# Side-chain swaps in a minibinder against a GbsR/MarR regulator

The target is a GbsR/MarR family transcriptional regulator from Methanogenium.

Target sequence: MDDCDHAFVSYYQKIGRAYGMDDLSSNIFALLFVSPTEISLEDLAKETGYSLSSVSNKAKMLETNNWITRVRKAGSKKVFYYTEKDMMTSILRIIERVGSVEATAAKAEIPAIISHLNSHDMGDEEKEKIKILQIYLHDMQTLDKIIQEWRDTIVRMRDK

Starting minibinder: GPSFKQQIFYQLLGAMKKAPAVLEKAKTDEQINAVLDIMHFLLMVLNALSKAKPEDLERLQKILKRLEEAQKDQQEYIDKNN

Folding the sequences together gives this model.
Amino acid sequence: MDDCDHAFVSYYQKIGRAYGMDDLSSNIFALLFVSPTEISLEDLAKETGYSLSSVSNKAKMLETNNWITRVRKAGSKKVFYYTEKDMMTSILRIIERVGSVEATAAKAEIPAIISHLNSHDMGDEEKEKIKILQIYLHDMQTLDKIIQEWRDTIVRMRDK
Amino acid sequence: GPSFKQQIFYQLLGAMKKAPAVLEKAKTDEQINAVLDIMHFLLMVLNALSKAKPEDLERLQKILKRLEEAQKDQQEYIDKNN
């Protein structure tokens, strides 16, 4: 790792701490971001100075949230990781997960839950639950509209 | 009224809502990449906010304020150079 790579990793760890990320997760992401090629778990452990098991666990967490991608190479049983370098593609992948996990599910499920609660005896507790669900549904609808506008705009920019 | 976490969430949505217009005005690769970096960081705040503990919220709000300032500065830069 050259001086420029080391400086970027140090910078990114400061940002990661601000987001509540641990130093190892931030270090892994930064190393992958500046690398032109994928990096094995073994090499990530060597570069970070952490155990292979710690690096493996953190890499799986980053992968689950679509921040990094697992890569398998033909003829090797080693696990490699890579970050998408094209920022438009990276953002599209991340917002697709956000849309599918929270916004789409809320729009599909929450109205029926509210309708069911309204069809029964309405105590003060049930009325408060409905208000909470209505706010949540509205918030998810707003997020979904924003994500859709992000997607549409990025696609237009990419196709120019 | 909304909790502190909800207030940060609505502030974040406001910043995210402005981003497409700023991106669409960008002409050069420099301008586009700067806006995309801001958008990427806004997504990092969104992810962090969903998992945030109360002690994290003030820090996340400070980051979001810096991102809002960066977005405003970038919009002004683009407007002046187009």

All structures and binding outcomes described here come from computation, and none has been measured.

## The contact faces of binder helices 1 and 2

The first variant carries H40Y in binder helix 2, and predicted affinity is about level with the starting design. Histidine rests against target F29, W67 and M87. The larger tyrosine keeps these partners and reaches target I94, but binder F41 loses target I15 and binder M44 loses target Y12, so the changes may cancel. The starting design remains the incumbent, the best design so far and the one on which each new swap is made.

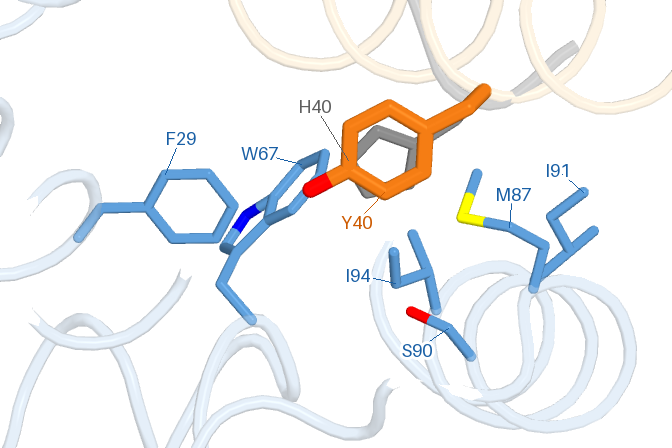
H40Y, with the old side chain in gray, the new one in orange, and target F29, W67, M87, S90, I91 and I94 in blue. Here and below, any dashes link polar atoms that lie close in one sampled model; a bond that most other predictions lack is treated as absent in the text.

F9L, in helix 1, makes little difference in silico. Phenylalanine lies against target D139 and M140, whereas leucine meets only D139. The ring's contact with M140 therefore seems to contribute little, and the incumbent stays.

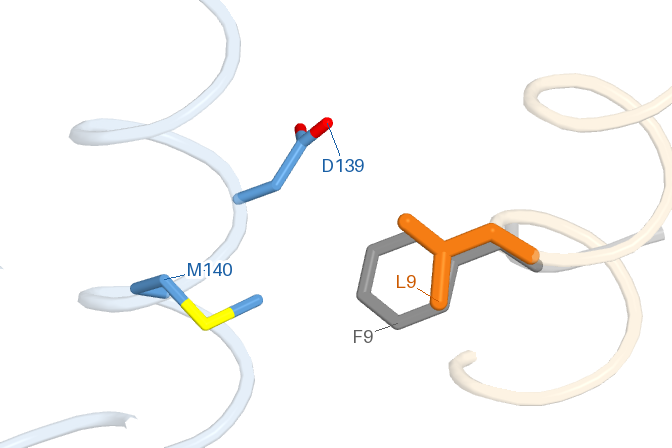
F9L beside target D139 and M140.

With M44F in helix 2, predicted binding is essentially unchanged. Methionine touches target Y12, Y19 and W67, while phenylalanine keeps W67 and trades the tyrosines for target M21. Nearby contacts shift too, including a new hydrogen bond from binder H40 to target Y12. This looks like an alternative packing of similar quality, and it is not adopted.

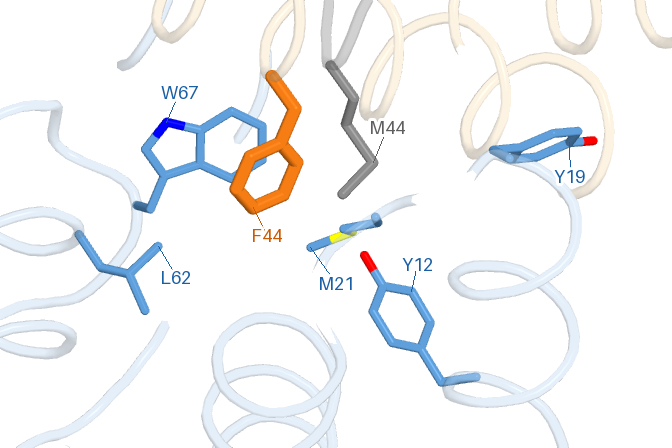
M44F among target Y12, Y19, M21, L62 and W67.

The calculation is indifferent to L46M, also in helix 2. Methionine keeps leucine's contact with target V98 and extends to target L143. The cost of ordering a more flexible chain may offset the extra reach. Leucine is retained.

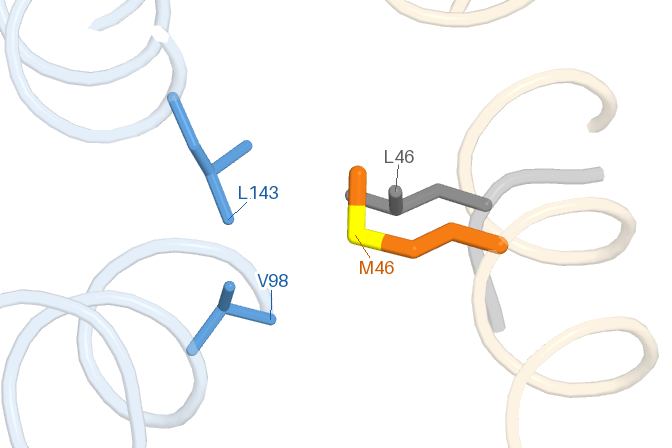
L46M with target V98 and L143.

L36I, earlier in the same helix, performs on a par with the incumbent in silico. Both isomers sit against target M87, M88 and I91, suggesting that this nonpolar patch accepts either branching pattern. The swap is not carried forward.

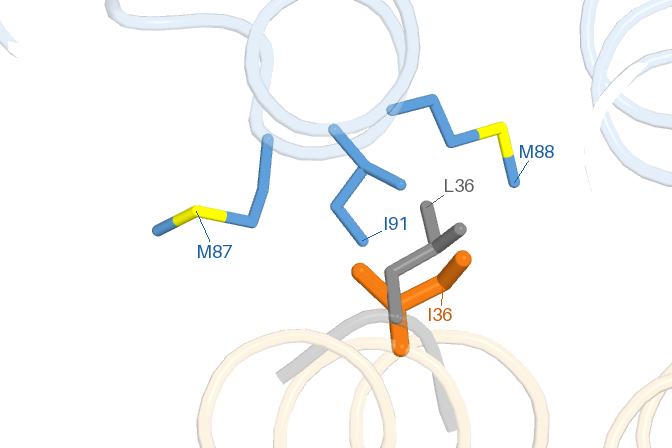
L36I next to target M87, M88 and I91.

In helix 1, L13W leaves predicted affinity about where it was. Tryptophan preserves leucine's contacts with target T142, L143 and I146 and adds target D139, which binder F9 then stops touching. The large ring may simply take over its neighbor's share of the surface. The incumbent is still the starting design.

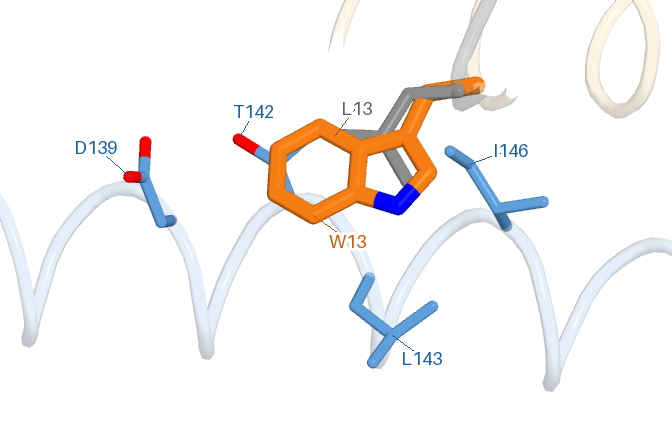
L13W with target D139, T142, L143 and I146.

## Charged positions near target N65 and R156

K51A, in helix 2, brings a predicted gain. Lysine only grazes target N65, and alanine has no persistent contact with the target. The new packing appears a helical turn away, where binder N47 settles against target W67 and V98. Removing a long, charged side chain that does little itself may let its neighbor fit more closely. This variant becomes the incumbent, and later swaps are built on it.

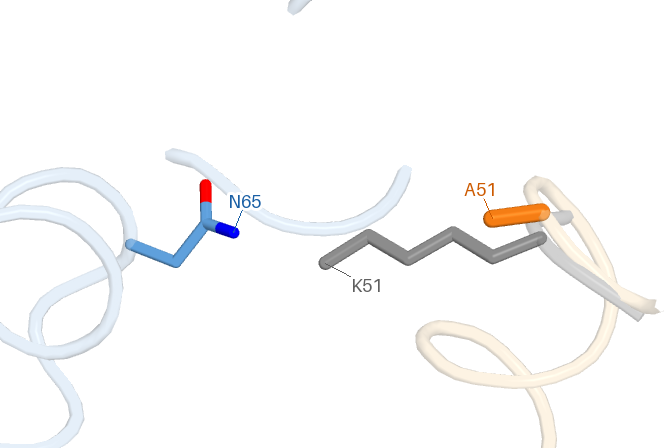
K51A near target N65.

Predicted affinity falls with E24L in helix 1. Glutamate lies against target T153 and forms a salt bridge with target R156, while leucine keeps only the T153 contact. The missing charge pair is the likely cause, although binder N47 also loses target V98. New contacts elsewhere, including a hydrogen bond from binder H40 to target Y12, evidently do not compensate. Glutamate stays.

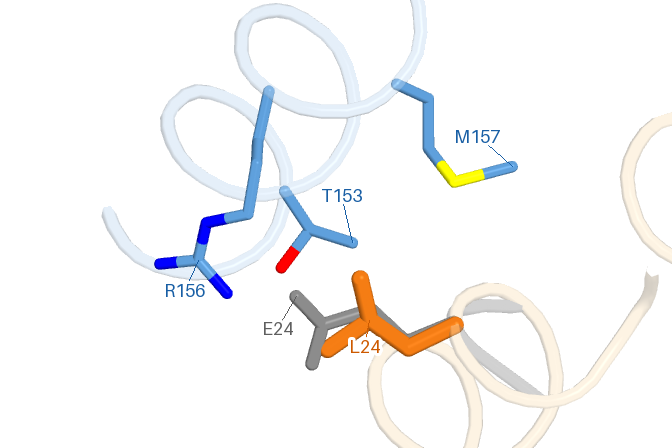
E24L with target T153, R156 and M157.

## Around target Y19 and W150

I63V, in helix 3, is predicted to have little effect on binding. Valine is a carbon smaller than isoleucine but still covers target A18 and Y19, so that carbon appears dispensable. The incumbent is unchanged.

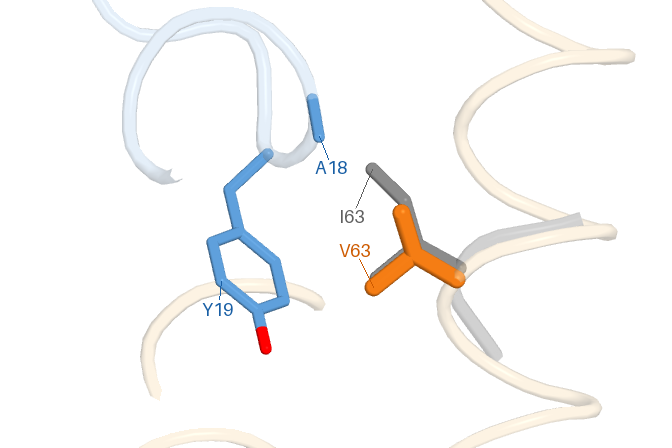
I63V beside target A18 and Y19.

M16P, in helix 1, is strongly disfavored by the calculation. Methionine nestles against target I146 and W150, and its backbone forms a hydrogen bond with W150. The proline variant yields no reliable bound arrangement, so its contacts cannot be read. Proline lacks the amide hydrogen that a helix needs, and it probably distorts a segment carrying much of the interface. The swap is discarded.

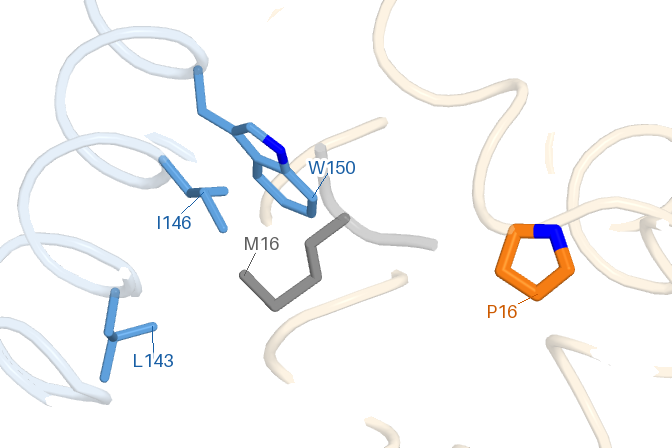
M16P laid onto the incumbent's pose, with target L143, I146 and W150.

Back in helix 3, I63L gives neither a clear predicted gain nor a loss. Leucine meets target A18 and Y19, as isoleucine and valine do. The position seems to accept a range of aliphatic shapes, and isoleucine remains.

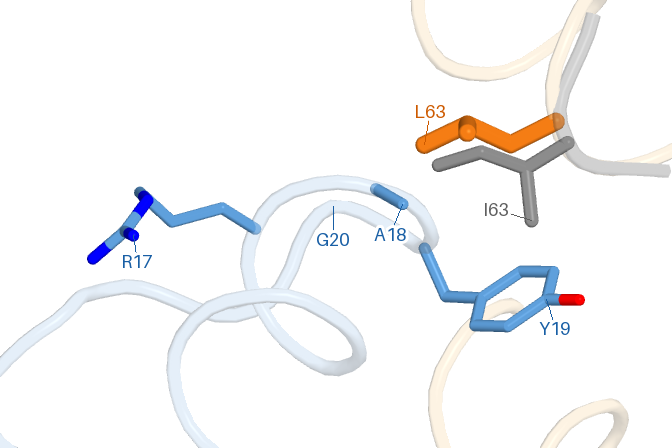
I63L alongside target R17, A18, Y19 and G20.

The variant with F41R in helix 2 outperforms the incumbent in silico. Phenylalanine presses against target I15 and Y19, whereas arginine only skims target Y11, I15 and Y19. These lighter contacts do not explain the gain. One possibility is that a flexible, charged side chain suits a partly exposed site better than a rigid ring does. F41R joins K51A in the new incumbent.

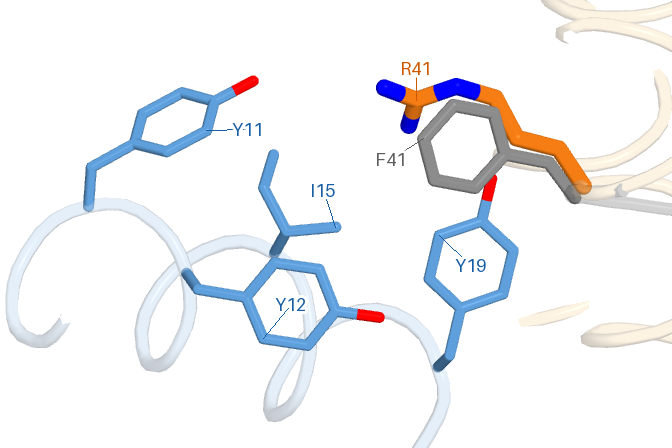
F41R with target Y11, Y12, I15 and Y19.

A48L, further along helix 2, produces a large predicted loss. In the incumbent, alanine just brushes target Y19. Leucine makes fuller contact with that ring, but binder V45 loses its own, and other contacts rearrange along the helix. The likely reading is that space here is tight and the added bulk shifts the helix against the target. Alanine is kept.

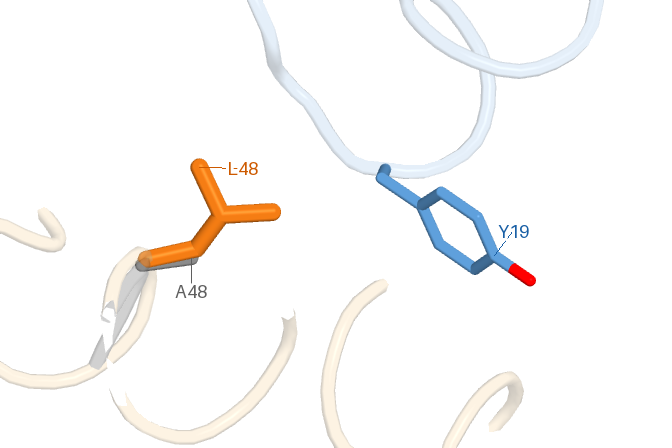
A48L next to target Y19.

## Around target W67 and the stretch from T142 to R156

Predicted affinity holds roughly steady with H40M in helix 2. The incumbent's histidine touches target W67 and M87, while methionine keeps W67 and exchanges M87 for target I91 and I94. As with tyrosine earlier, reaching further across this nonpolar surface brings no evident benefit, and histidine stays.

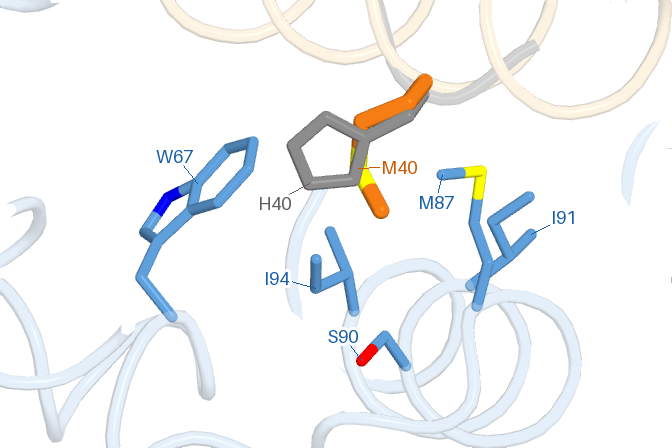
H40M among target W67, M87, S90, I91 and I94.

E24K, in helix 1, is predicted to impair binding. Lysine still touches target T153, but it loses the salt bridge and places a positive charge near target R156. Helix 3 contacts also change, with binder I63 leaving target A18 and Y19. Since leucine and lysine both underperform here, the missing negative charge is the simplest shared explanation. The incumbent keeps glutamate.

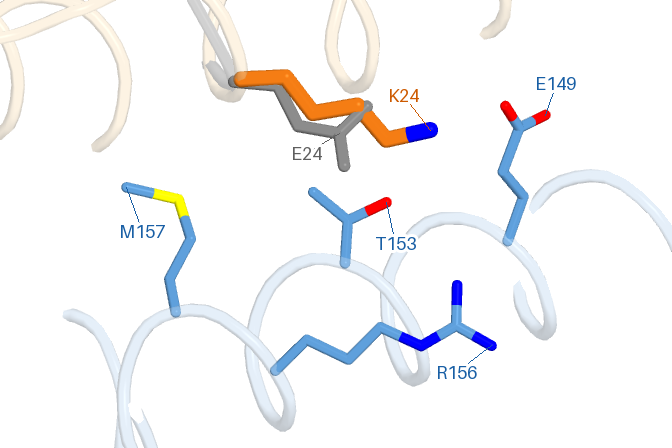
E24K with target E149, T153, R156 and M157.

The helix 2 variant M44I underperforms in silico. Both side chains contact target Y19 and W67, so the partners alone do not account for the result. Size is an unlikely cause, since phenylalanine is tolerated in the starting design. Unlike methionine and phenylalanine, isoleucine branches right beside the backbone, which may fit this helical site less well. Methionine is retained.

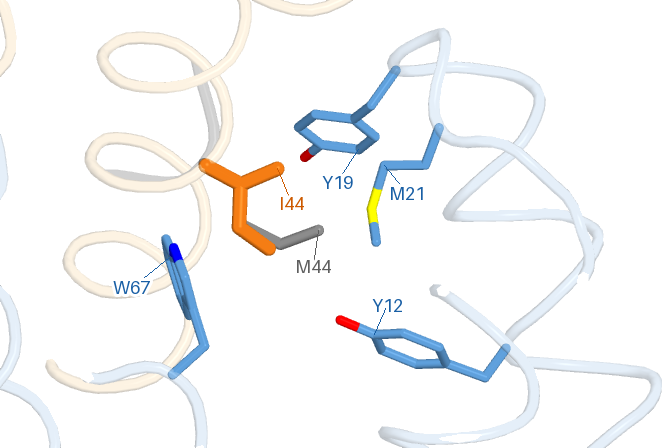
M44I among target Y12, Y19, M21 and W67.

At the adjacent position, L43M makes predicted affinity fall sharply. Leucine fits among target I91, I94, I95 and W150, while methionine holds on to only I91 and I94. Binder H40 also loses target W67, and binder N47 loses a hydrogen bond to target N65. Leucine's forked end probably fills this pocket in a way that a linear chain cannot, helping to seat the rest of helix 2. The incumbent stands.

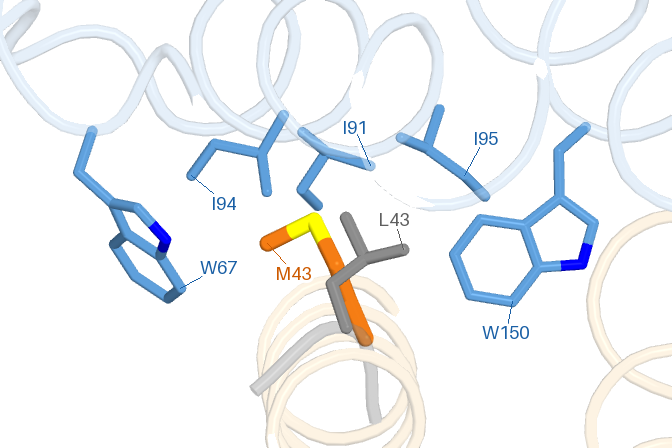
L43M with target W67, I91, I94, I95 and W150.

L13F, in helix 1, is disfavored by the calculation. Phenylalanine keeps leucine's contacts with target T142, L143 and I146, but binder F9 loses target D139, and binder R59 and I63 lose target A18. Neither bulk nor the F9 change is a sufficient explanation, because L13W shares both and is neutral in the starting design. The shift at helix 3 or the different background may matter, but the cause is uncertain. Leucine stays.

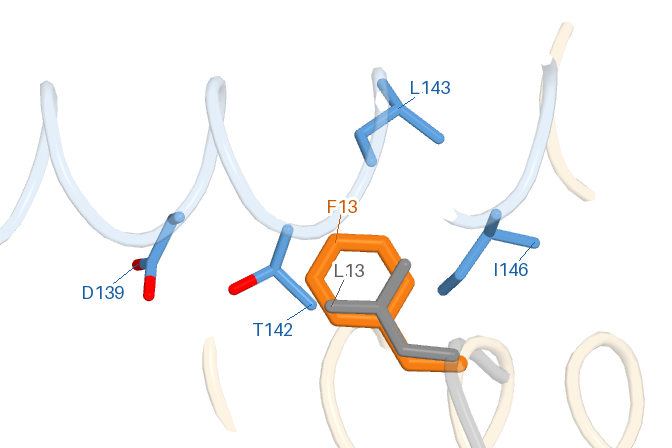
L13F with target D139, T142, L143 and I146.

## The whole interface

The best design overall carries K51A and F41R. It shows a large predicted gain over the starting design, and its interface is modelled with confidence.

Final minibinder: GPSFKQQIFYQLLGAMKKAPAVLEKAKTDEQINAVLDIMHRLLMVLNALSAAKPEDLERLQKILKRLEEAQKDQQEYIDKNN

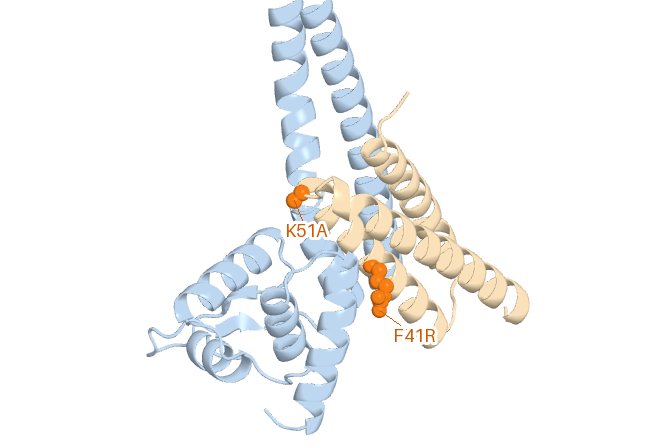
The final complex, with the target in pale blue, the binder in pale orange, and the side chains changed by F41R and K51A as orange spheres.

The predictions favor a binder that lays intact helices across the target's nonpolar surface. On helix 1, binder L13, M16, A19 and P20 cover the stretch around target I146 and W150. On helix 2, binder M39 and L42 also meet W150, and leucine is strongly preferred over methionine at position 43, between target I91, I94, I95 and W150. Polar contacts accompany this core. Binder position 24 favors glutamate opposite target R156, while binder Y10 and N47 form hydrogen bonds to target D139 and N65, respectively, although no swap tests those bonds directly.

Near target Y19 and N65, the calculation favors a light touch from the binder: alanine at 48 and 51, and arginine in place of phenylalanine at 41. Binder positions 9, 36, 40, 46 and 63 accept the aliphatic or aromatic alternatives tried, without a predicted gain even where contacts are added.

The swaps to avoid, according to these predictions, are above all proline at binder position 16, methionine at 43 and a side chain as bulky as leucine at 48. Less severe predicted losses come from removing the negative charge at 24, placing isoleucine at 44 or placing phenylalanine at 13.